# Editing a minibinder against an ArsR-type domain

The target was an HTH arsR-type domain-containing protein from Thermanaerothrix, and the sequence used may represent only one domain of it. The binding site lay across a helical surface and the neighboring strands and loops, where arginines mingle with polar and hydrophobic side chains.

Target sequence: MNENSAFTDPYDSLAALFRALSHPARLAILEVLREGEACVCHIETLLGLRQAYVSQQLMLLRQSRLVSMRRQGWNVFYYISDPRVFEVLDQARAMLPAPLPPLPRTPASQCTCPKCRIAPQMQ

The starting binder had 64 residues and faced the site with two helices and the loop between them.

Starting binder: MPTREEVEEAFPQFWEDLEEEVYKELFGDKDVDDLSDEDNDRFYEIMERARERFNRLMEEFFRD

This is the structural model for those sequences.
Amino acid sequence: MNENSAFTDPYDSLAALFRALSHPARLAILEVLREGEACVCHIETLLGLRQAYVSQQLMLLRQSRLVSMRRQGWNVFYYISDPRVFEVLDQARAMLPAPLPPLPRTPASQCTCPKCRIAPQMQ
Amino acid sequence: MPTREEVEEAFPQFWEDLEEEVYKELFGDKDVDDLSDEDNDRFYEIMERARERFNRLMEEFFRD
Repeated sequence: MNENSAFTDPYDSLAALFRALSHPARLAILEVLREGEACVCHIETLLGLRQAYVSQQLMLLRQSRLVSMRRQGWNVFYYISDPRVFEVLDQARAMLPAPLPPLPRTPASQCTCPKCRIAPQMQ
Repeated sequence: MPTREEVEEAFPQFWEDLEEEVYKELFGDKDVDDLSDEDNDRFYEIMERARERFNRLMEEFFRD
């Protein structure tokens, strides 16, 4: 008889959620996506991260159901699945002794990356 | 005959399953956060080649 269940097993999903949040790059990506959907190249440009690295972090965020994607031709756009994540993050910010500096902000309509430039009007 | 978008939307689980399979084959149970930059690049390139091959097949299938 396989006895894999322990009384803590139900908390695995909550722990996975917090593990997804416990990384500076993933937190920054979520803040980029707070304002709307973005492609990988937009995220890499704003945050100064390599495209492969951003794609990897997005994979983790998708697995945790925090981020979803949609395809439009050759383009892939990422967006927040559950905006309640920001209620959690905003309360966590309030626990810090000093506010975090703001992230760079570029609205999708002002993005010059090739994928964002060919996207239809997104409103 | 379905549109390209309809075919692509029928396979979202395929890409997630392929991602998981390729990751496990390359790195086993290694934590994503422990991957080196070289490991990230290998995984990214493999998945991008698969996506590019799929897109070329879709373009050929839906071409007149």

All structures and binding effects described here came from computation and are best read as plausible estimates, since none was measured. Each trial was made on, and compared with, the best design so far, called the parent sequence. Edits always refer to binder residues.

## Trial 1: E19K

Binder E19, in the first helix, lay against target M59 and formed a salt bridge with target R62. Following E19K, the complex showed impaired predicted binding. No reliable binding arrangement emerged, and the edit was dropped. Reversing the charge probably replaced attraction to the arginine with repulsion.

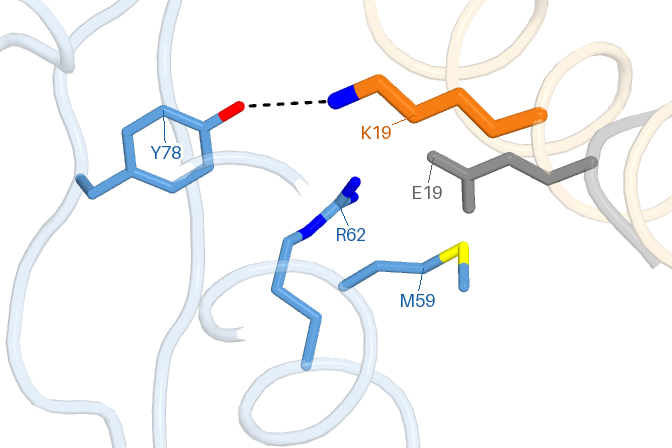
E19K near target M59, R62 and Y78, with the old side chain gray, the new one orange and target residues blue, as in all the close-ups. Dashes in these pictures mark polar contacts in a single prediction; the description keeps to bonds found in a majority of the models.

## Trial 2: D33Y + L35H + D41Q

In the binder's loop, D33 paired with target R26, while L35 grazed target Q56. D41, in the second helix, paired with target R50. In a word, the predicted result was worse. The variant could not be placed with confidence and was discarded. Removing acidic partners from the arginines was a plausible cause, although no single edit could be blamed.

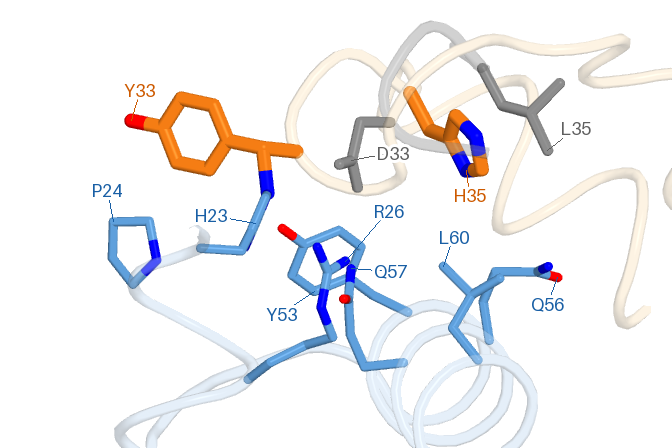
D33Y and L35H with target H23, P24, R26, Y53, Q56, Q57 and L60.

## Trial 3: E19Y + D33S

These edits replaced the binder's salt-bridge partners for target R62 and R26, respectively. When they were applied, predicted binding went down. The binder's position became uncertain, and the parent sequence was retained. Tyrosine and serine can form hydrogen bonds, but neither supplies the negative charge that these arginines may have needed.

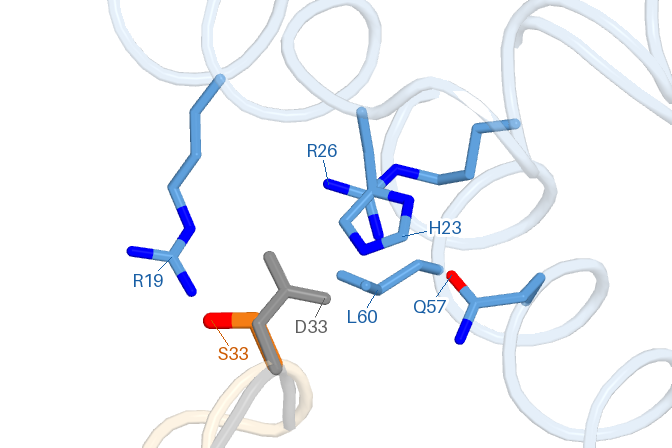
D33S, overlaid on the parent's pose, with target R19, H23, R26, Q57 and L60.

## Trial 4: D31E + L35R

Both positions lay in the binder's loop, where D31 had no persistent target contact and L35 only brushed target Q56. Following the pair, the modelled complex showed impaired binding. It lacked a dependable arrangement, and neither edit was kept. The old contacts did not explain this, though an added positive charge may have suited the arginine-rich site poorly.

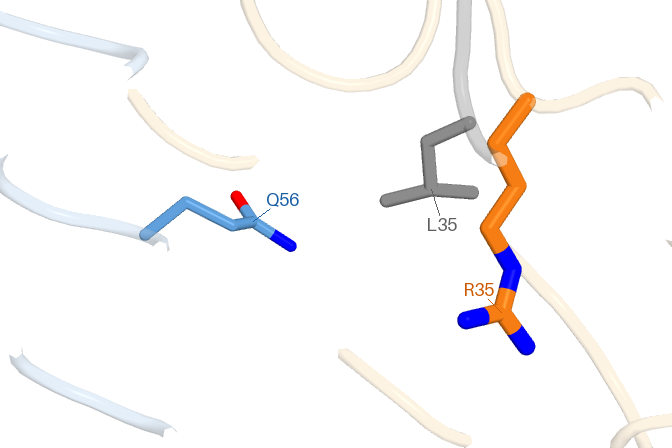
L35R, overlaid on the parent's pose, with target Q56.

## Trial 5: V32K + D37E

Binder V32, in the loop, rested on target Q56 and L60. D37, in the second helix, leaned against target R50 and formed a salt bridge with it. The prediction could be summed up as worse. With no trustworthy placement, the variant was set aside. Lysine may have fitted the hydrophobic contact badly, or the longer glutamate may have disturbed the salt bridge.

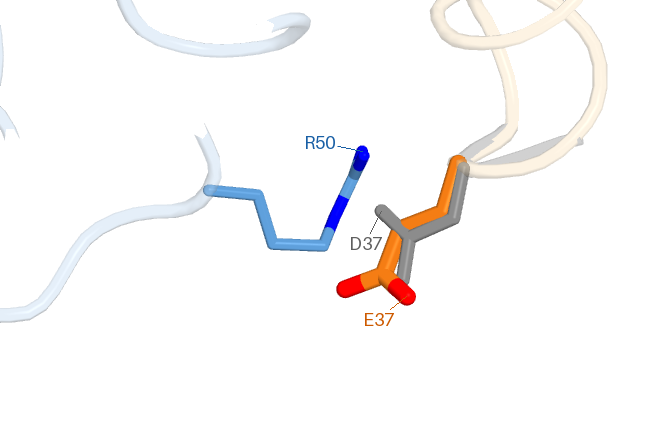
D37E, overlaid on the parent's pose, with target R50.

## Trial 6: V32I + N40T + F61L

Binder V32 touched target Q56 and L60. In the second helix, N40 also touched Q56, while F61 made no lasting contact with the target. With these edits applied, predicted binding went up, and the variant became the parent sequence.

I32 preserved the valine's contacts, reached target M59 and made a backbone hydrogen bond to Q56. T40 nestled against target A52 and Q56, hydrogen-bonding to the latter. L61 remained outside the interface. A closer fit around Q56 probably helped, but the gain belonged to the edits as a group.

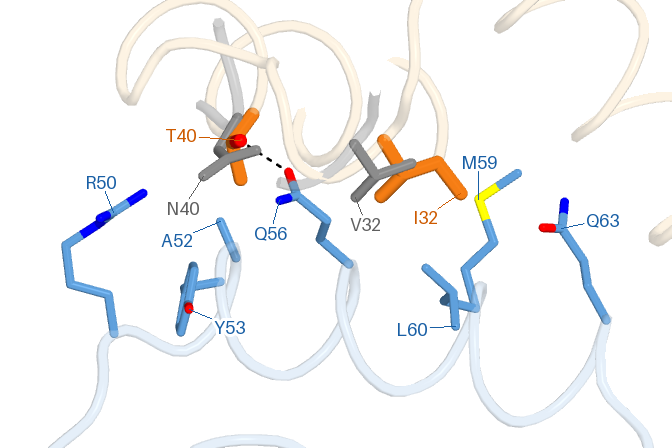
V32I and N40T with target R50, A52, Y53, Q56, M59, L60 and Q63.

## Trial 7: Y44N

In the parent sequence, Y44 of the second helix covered target Q51, A52 and S55 and hydrogen-bonded to Q51. Following Y44N, the complex showed greatly impaired predicted binding. No convincing arrangement remained, and tyrosine was retained. Asparagine is polar too, but it probably lacked the reach and broad surface needed here.

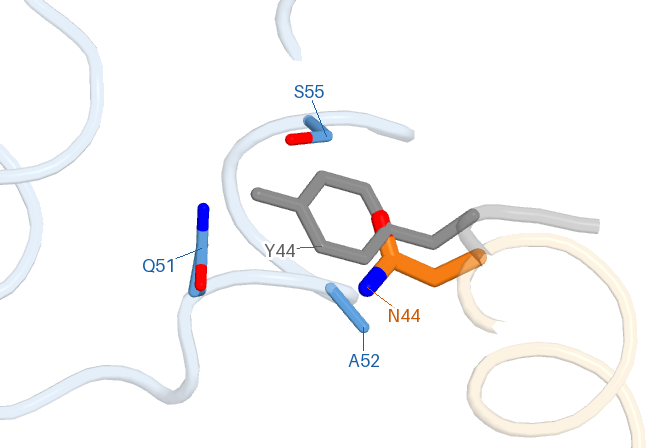
Y44N with target Q51, A52 and S55.

## Trial 8: E52K + E59R

Both glutamates sat in the binder's second helix. E52 skimmed target W74, while E59 lay against it and accepted a hydrogen bond. In a word, the predicted effect was neutral, so the parent sequence stood. K52 had no regular contact, and R59 still rested on W74 without the hydrogen bond. That bond apparently contributed little.

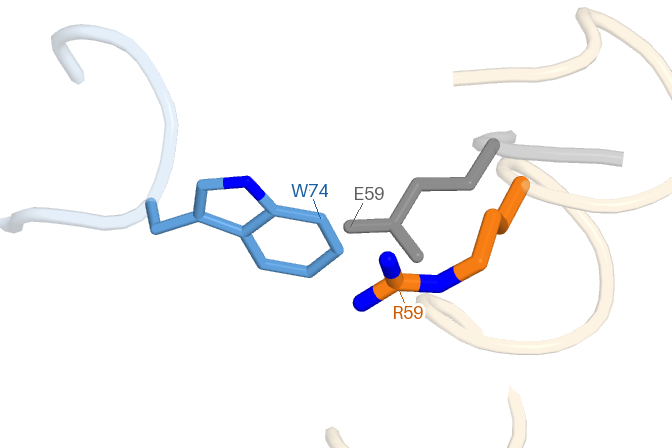
E59R with target W74.

## Trial 9: R51D

Binder R51, in the second helix, sat close to another positive side chain, target R71. When R51D was applied, predicted binding went up sharply, and the variant became the parent sequence.

D51 formed a salt bridge with R71. The first helix also gained contacts: binder E8 met target Q72 and hydrogen-bonded to the backbone of G73, while binder F11 settled on target M69. A salt bridge between binder D31 and target R19 was lost. Turning repulsion into attraction probably let the binder sit more closely against the target's strands.

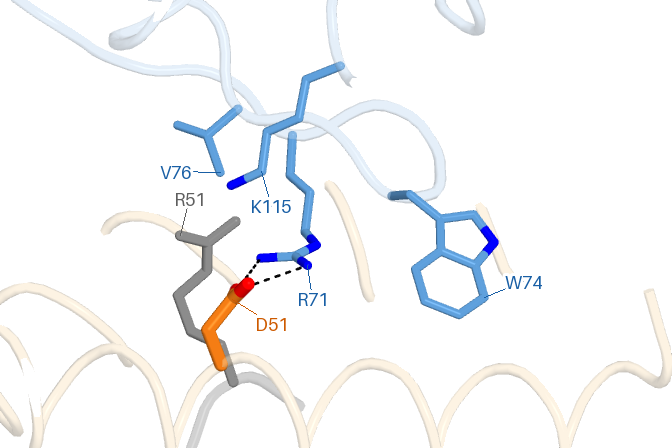
R51D with target R71, W74, V76 and K115.

## Trial 10: E16Q + Y23D

In the binder's first helix, E16 formed a salt bridge with target R65, and Y23 lay on target M59. Following these edits, the complex showed severely impaired predicted binding. The variant had no well-defined placement and was rejected. One edit neutralized an arginine's partner and the other put a small charged group beside methionine, so either could have been responsible.

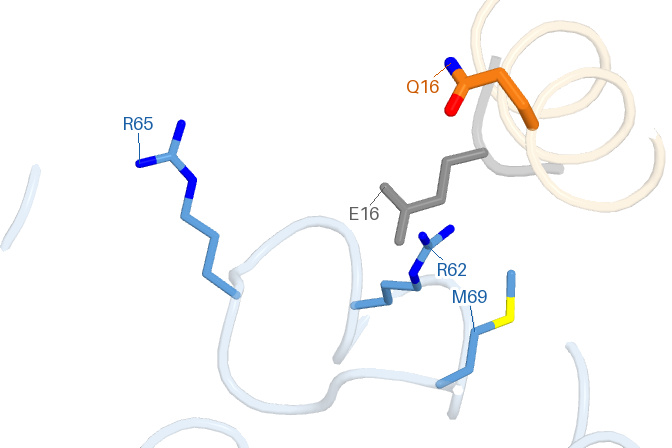
E16Q with target R62, R65 and M69.

## Trial 11: E8L + P12S + E19I

These positions all lay in the first helix. Binder E8 touched target R71 and Q72 and bonded to the G73 backbone, P12 rested on target M69, and E19 contacted target M59 and R62. The prediction, in brief, was much worse. The binder could not be positioned reliably, and the edits were abandoned. Hydrophobic replacements could not reproduce the glutamates' polar bonds, and serine offered less nonpolar surface than proline. Any of these losses may have mattered.

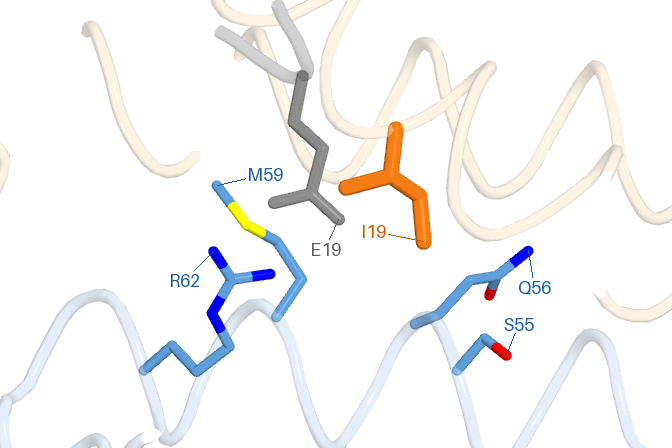
E19I with target S55, Q56, M59 and R62.

## Trial 12: E48Q

Binder E48, in the second helix, had no consistent contact with the target. With E48Q applied, predicted binding stayed about flat, and the parent sequence was unchanged. Q48 found no partner either, suggesting that charge at this position mattered little.

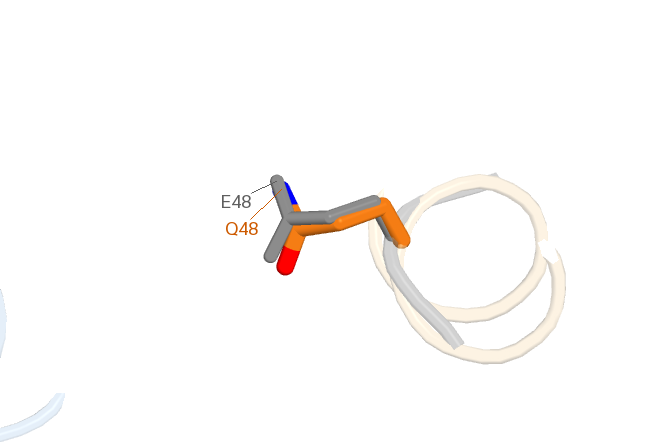
E48Q, with no target residue close enough to be drawn.

## Trial 13: E8P + L35R

Binder E8 engaged target R71, Q72 and the G73 backbone, whereas loop residue L35 made only glancing contact with target Q56. Following the pair, the complex showed markedly impaired predicted binding. No credible arrangement was found, and both edits were dropped. Proline removed the hydrogen-bonding side chain and may have distorted the first helix. However, L35R had also appeared in the unfavorable trial 4, so proline could not be singled out.

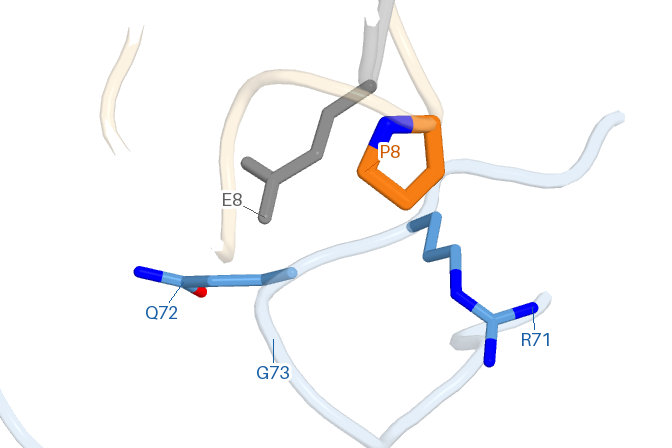
E8P, overlaid on the parent's pose, with target R71, Q72 and G73.

## Trial 14: Y44F + E59P

Binder Y44 hydrogen-bonded to target Q51 and covered Q51, A52 and S55, while binder E59 leaned on target W74. Put in a word, the predicted outcome was worse, and the parent sequence remained.

F44, lacking the hydroxyl, lost the bond to Q51 and instead lay against target S55, Q56 and M59. P59 lost touch with W74. The missing hydroxyl, a proline disturbing the second helix, or both could account for the decline.

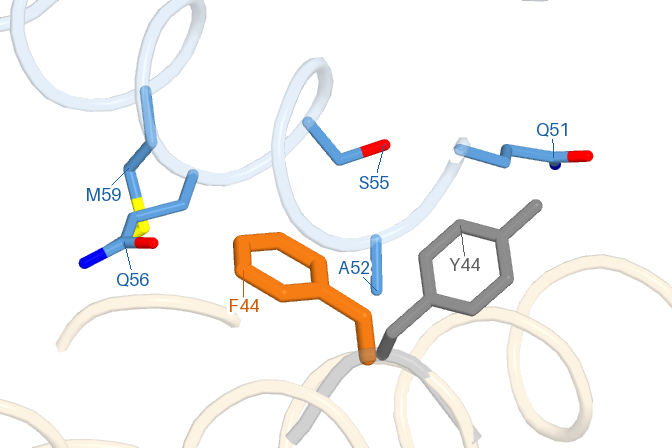
Y44F with target Q51, A52, S55, Q56 and M59.

## Trial 15: E59K

This edit changed only binder E59, which rested on target W74. When it was applied, predicted binding stayed roughly level, and the edit was not carried forward. K59 made no sustained contact. The W74 contact from this position therefore seemed dispensable, and the decline in trial 14 was unlikely to reflect its loss alone.

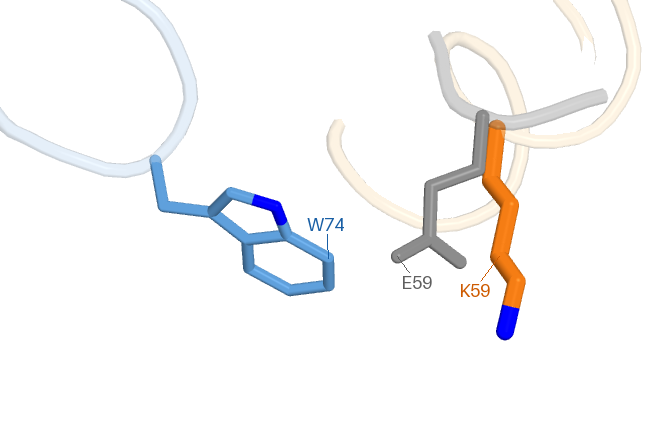
E59K with target W74.

## Trial 16: M47K + E48Q

Neither M47 nor E48, neighbors in the binder's second helix, touched the target consistently. Following these edits, the complex showed improved predicted binding, and the variant became the parent sequence.

K47 hydrogen-bonded to target S55, while Q48 still had no partner. Because E48Q alone had been neutral on the same parent, M47K was the likely source of the gain. Its hydrogen bond apparently outweighed the cost of bringing a positive charge near target R62.

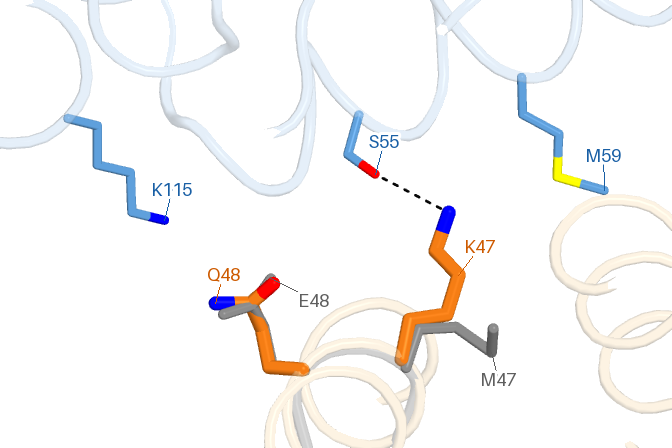
M47K and E48Q with target S55, M59 and K115.

## Trial 17: F11I + I32Y

Binder F11, in the first helix, lay across target M69 and R71. Loop residue I32 fitted against target Q56, M59 and L60, with a backbone hydrogen bond to Q56. The one-word summary of the prediction was worse, and neither edit was kept.

I11 only grazed R71. Y32 kept M59 and L60 and hydrogen-bonded to target Q63, but lost Q56. Elsewhere, binder E20 gained a hydrogen bond to Q63, and binder E52 met target W74. These additions evidently did not make up for the reduced contact at M69, R71 and Q56, although the edits' separate effects were unresolved.

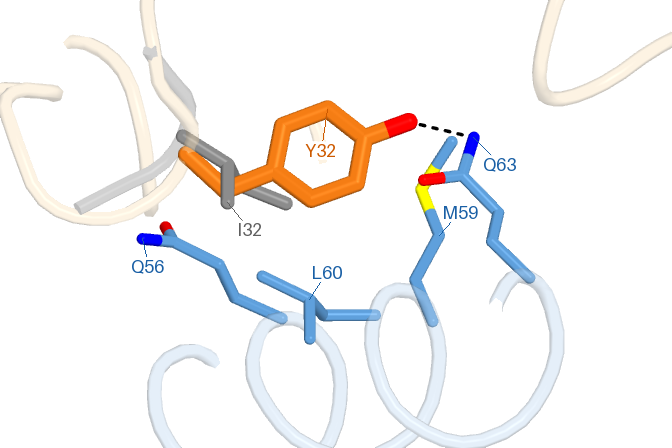
I32Y with target Q56, M59, L60 and Q63.

## The resulting design

The best design came from trial 16 and carried V32I + N40T + M47K + E48Q + R51D + F61L. Its interface was modelled with confidence, and its predicted binding was far better than that of the starting binder.

Final binder: MPTREEVEEAFPQFWEDLEEEVYKELFGDKDIDDLSDEDTDRFYEIKQRADERFNRLMEELFRD

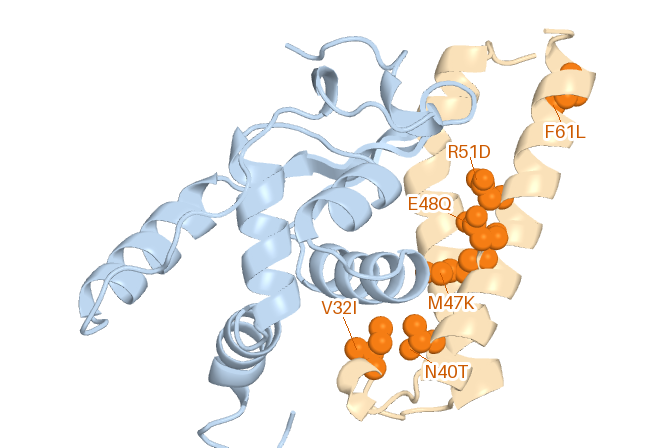
The whole final complex, with the target pale blue, the binder pale orange and side chains that differ from the start shown as orange spheres.

## What this target wants from a binder

The predictions favored acidic side chains facing the target's arginines: binder E19 opposite R62, D33 opposite R26, D37 and D41 opposite R50, and D51 opposite R71. The evidence was clearest at binder positions 19 and 51, where single edits showed a preference for negative over positive charge.

On the target's helical surface, they favored a branched hydrophobic residue at binder position 32, against target Q56, M59 and L60, with a small polar residue such as threonine at 40. Binder Y23 and F43 also covered target M59. Tyrosine at binder position 44 supplied both a broad ring and a hydrogen bond to target Q51. Lysine at 47 reached target S55, showing that a positive charge could be useful when it had a partner.

Along the target's strands and adjoining loop, the favored design placed nonpolar binder residues F11, P12 and W15 on target M69, with binder E8 bonded to the G73 backbone. Binder F54 and N55 further engaged target R71. Binder positions 48, 52 and 59 tolerated changes of charge.

The predictions argued against stripping acids from the arginines, placing a positive residue at binder position 19 or 51, and shrinking Y44. With less certainty, because these edits came in combinations, they also discouraged new prolines in the helices, arginine at binder position 35, and lysine or tyrosine at 32.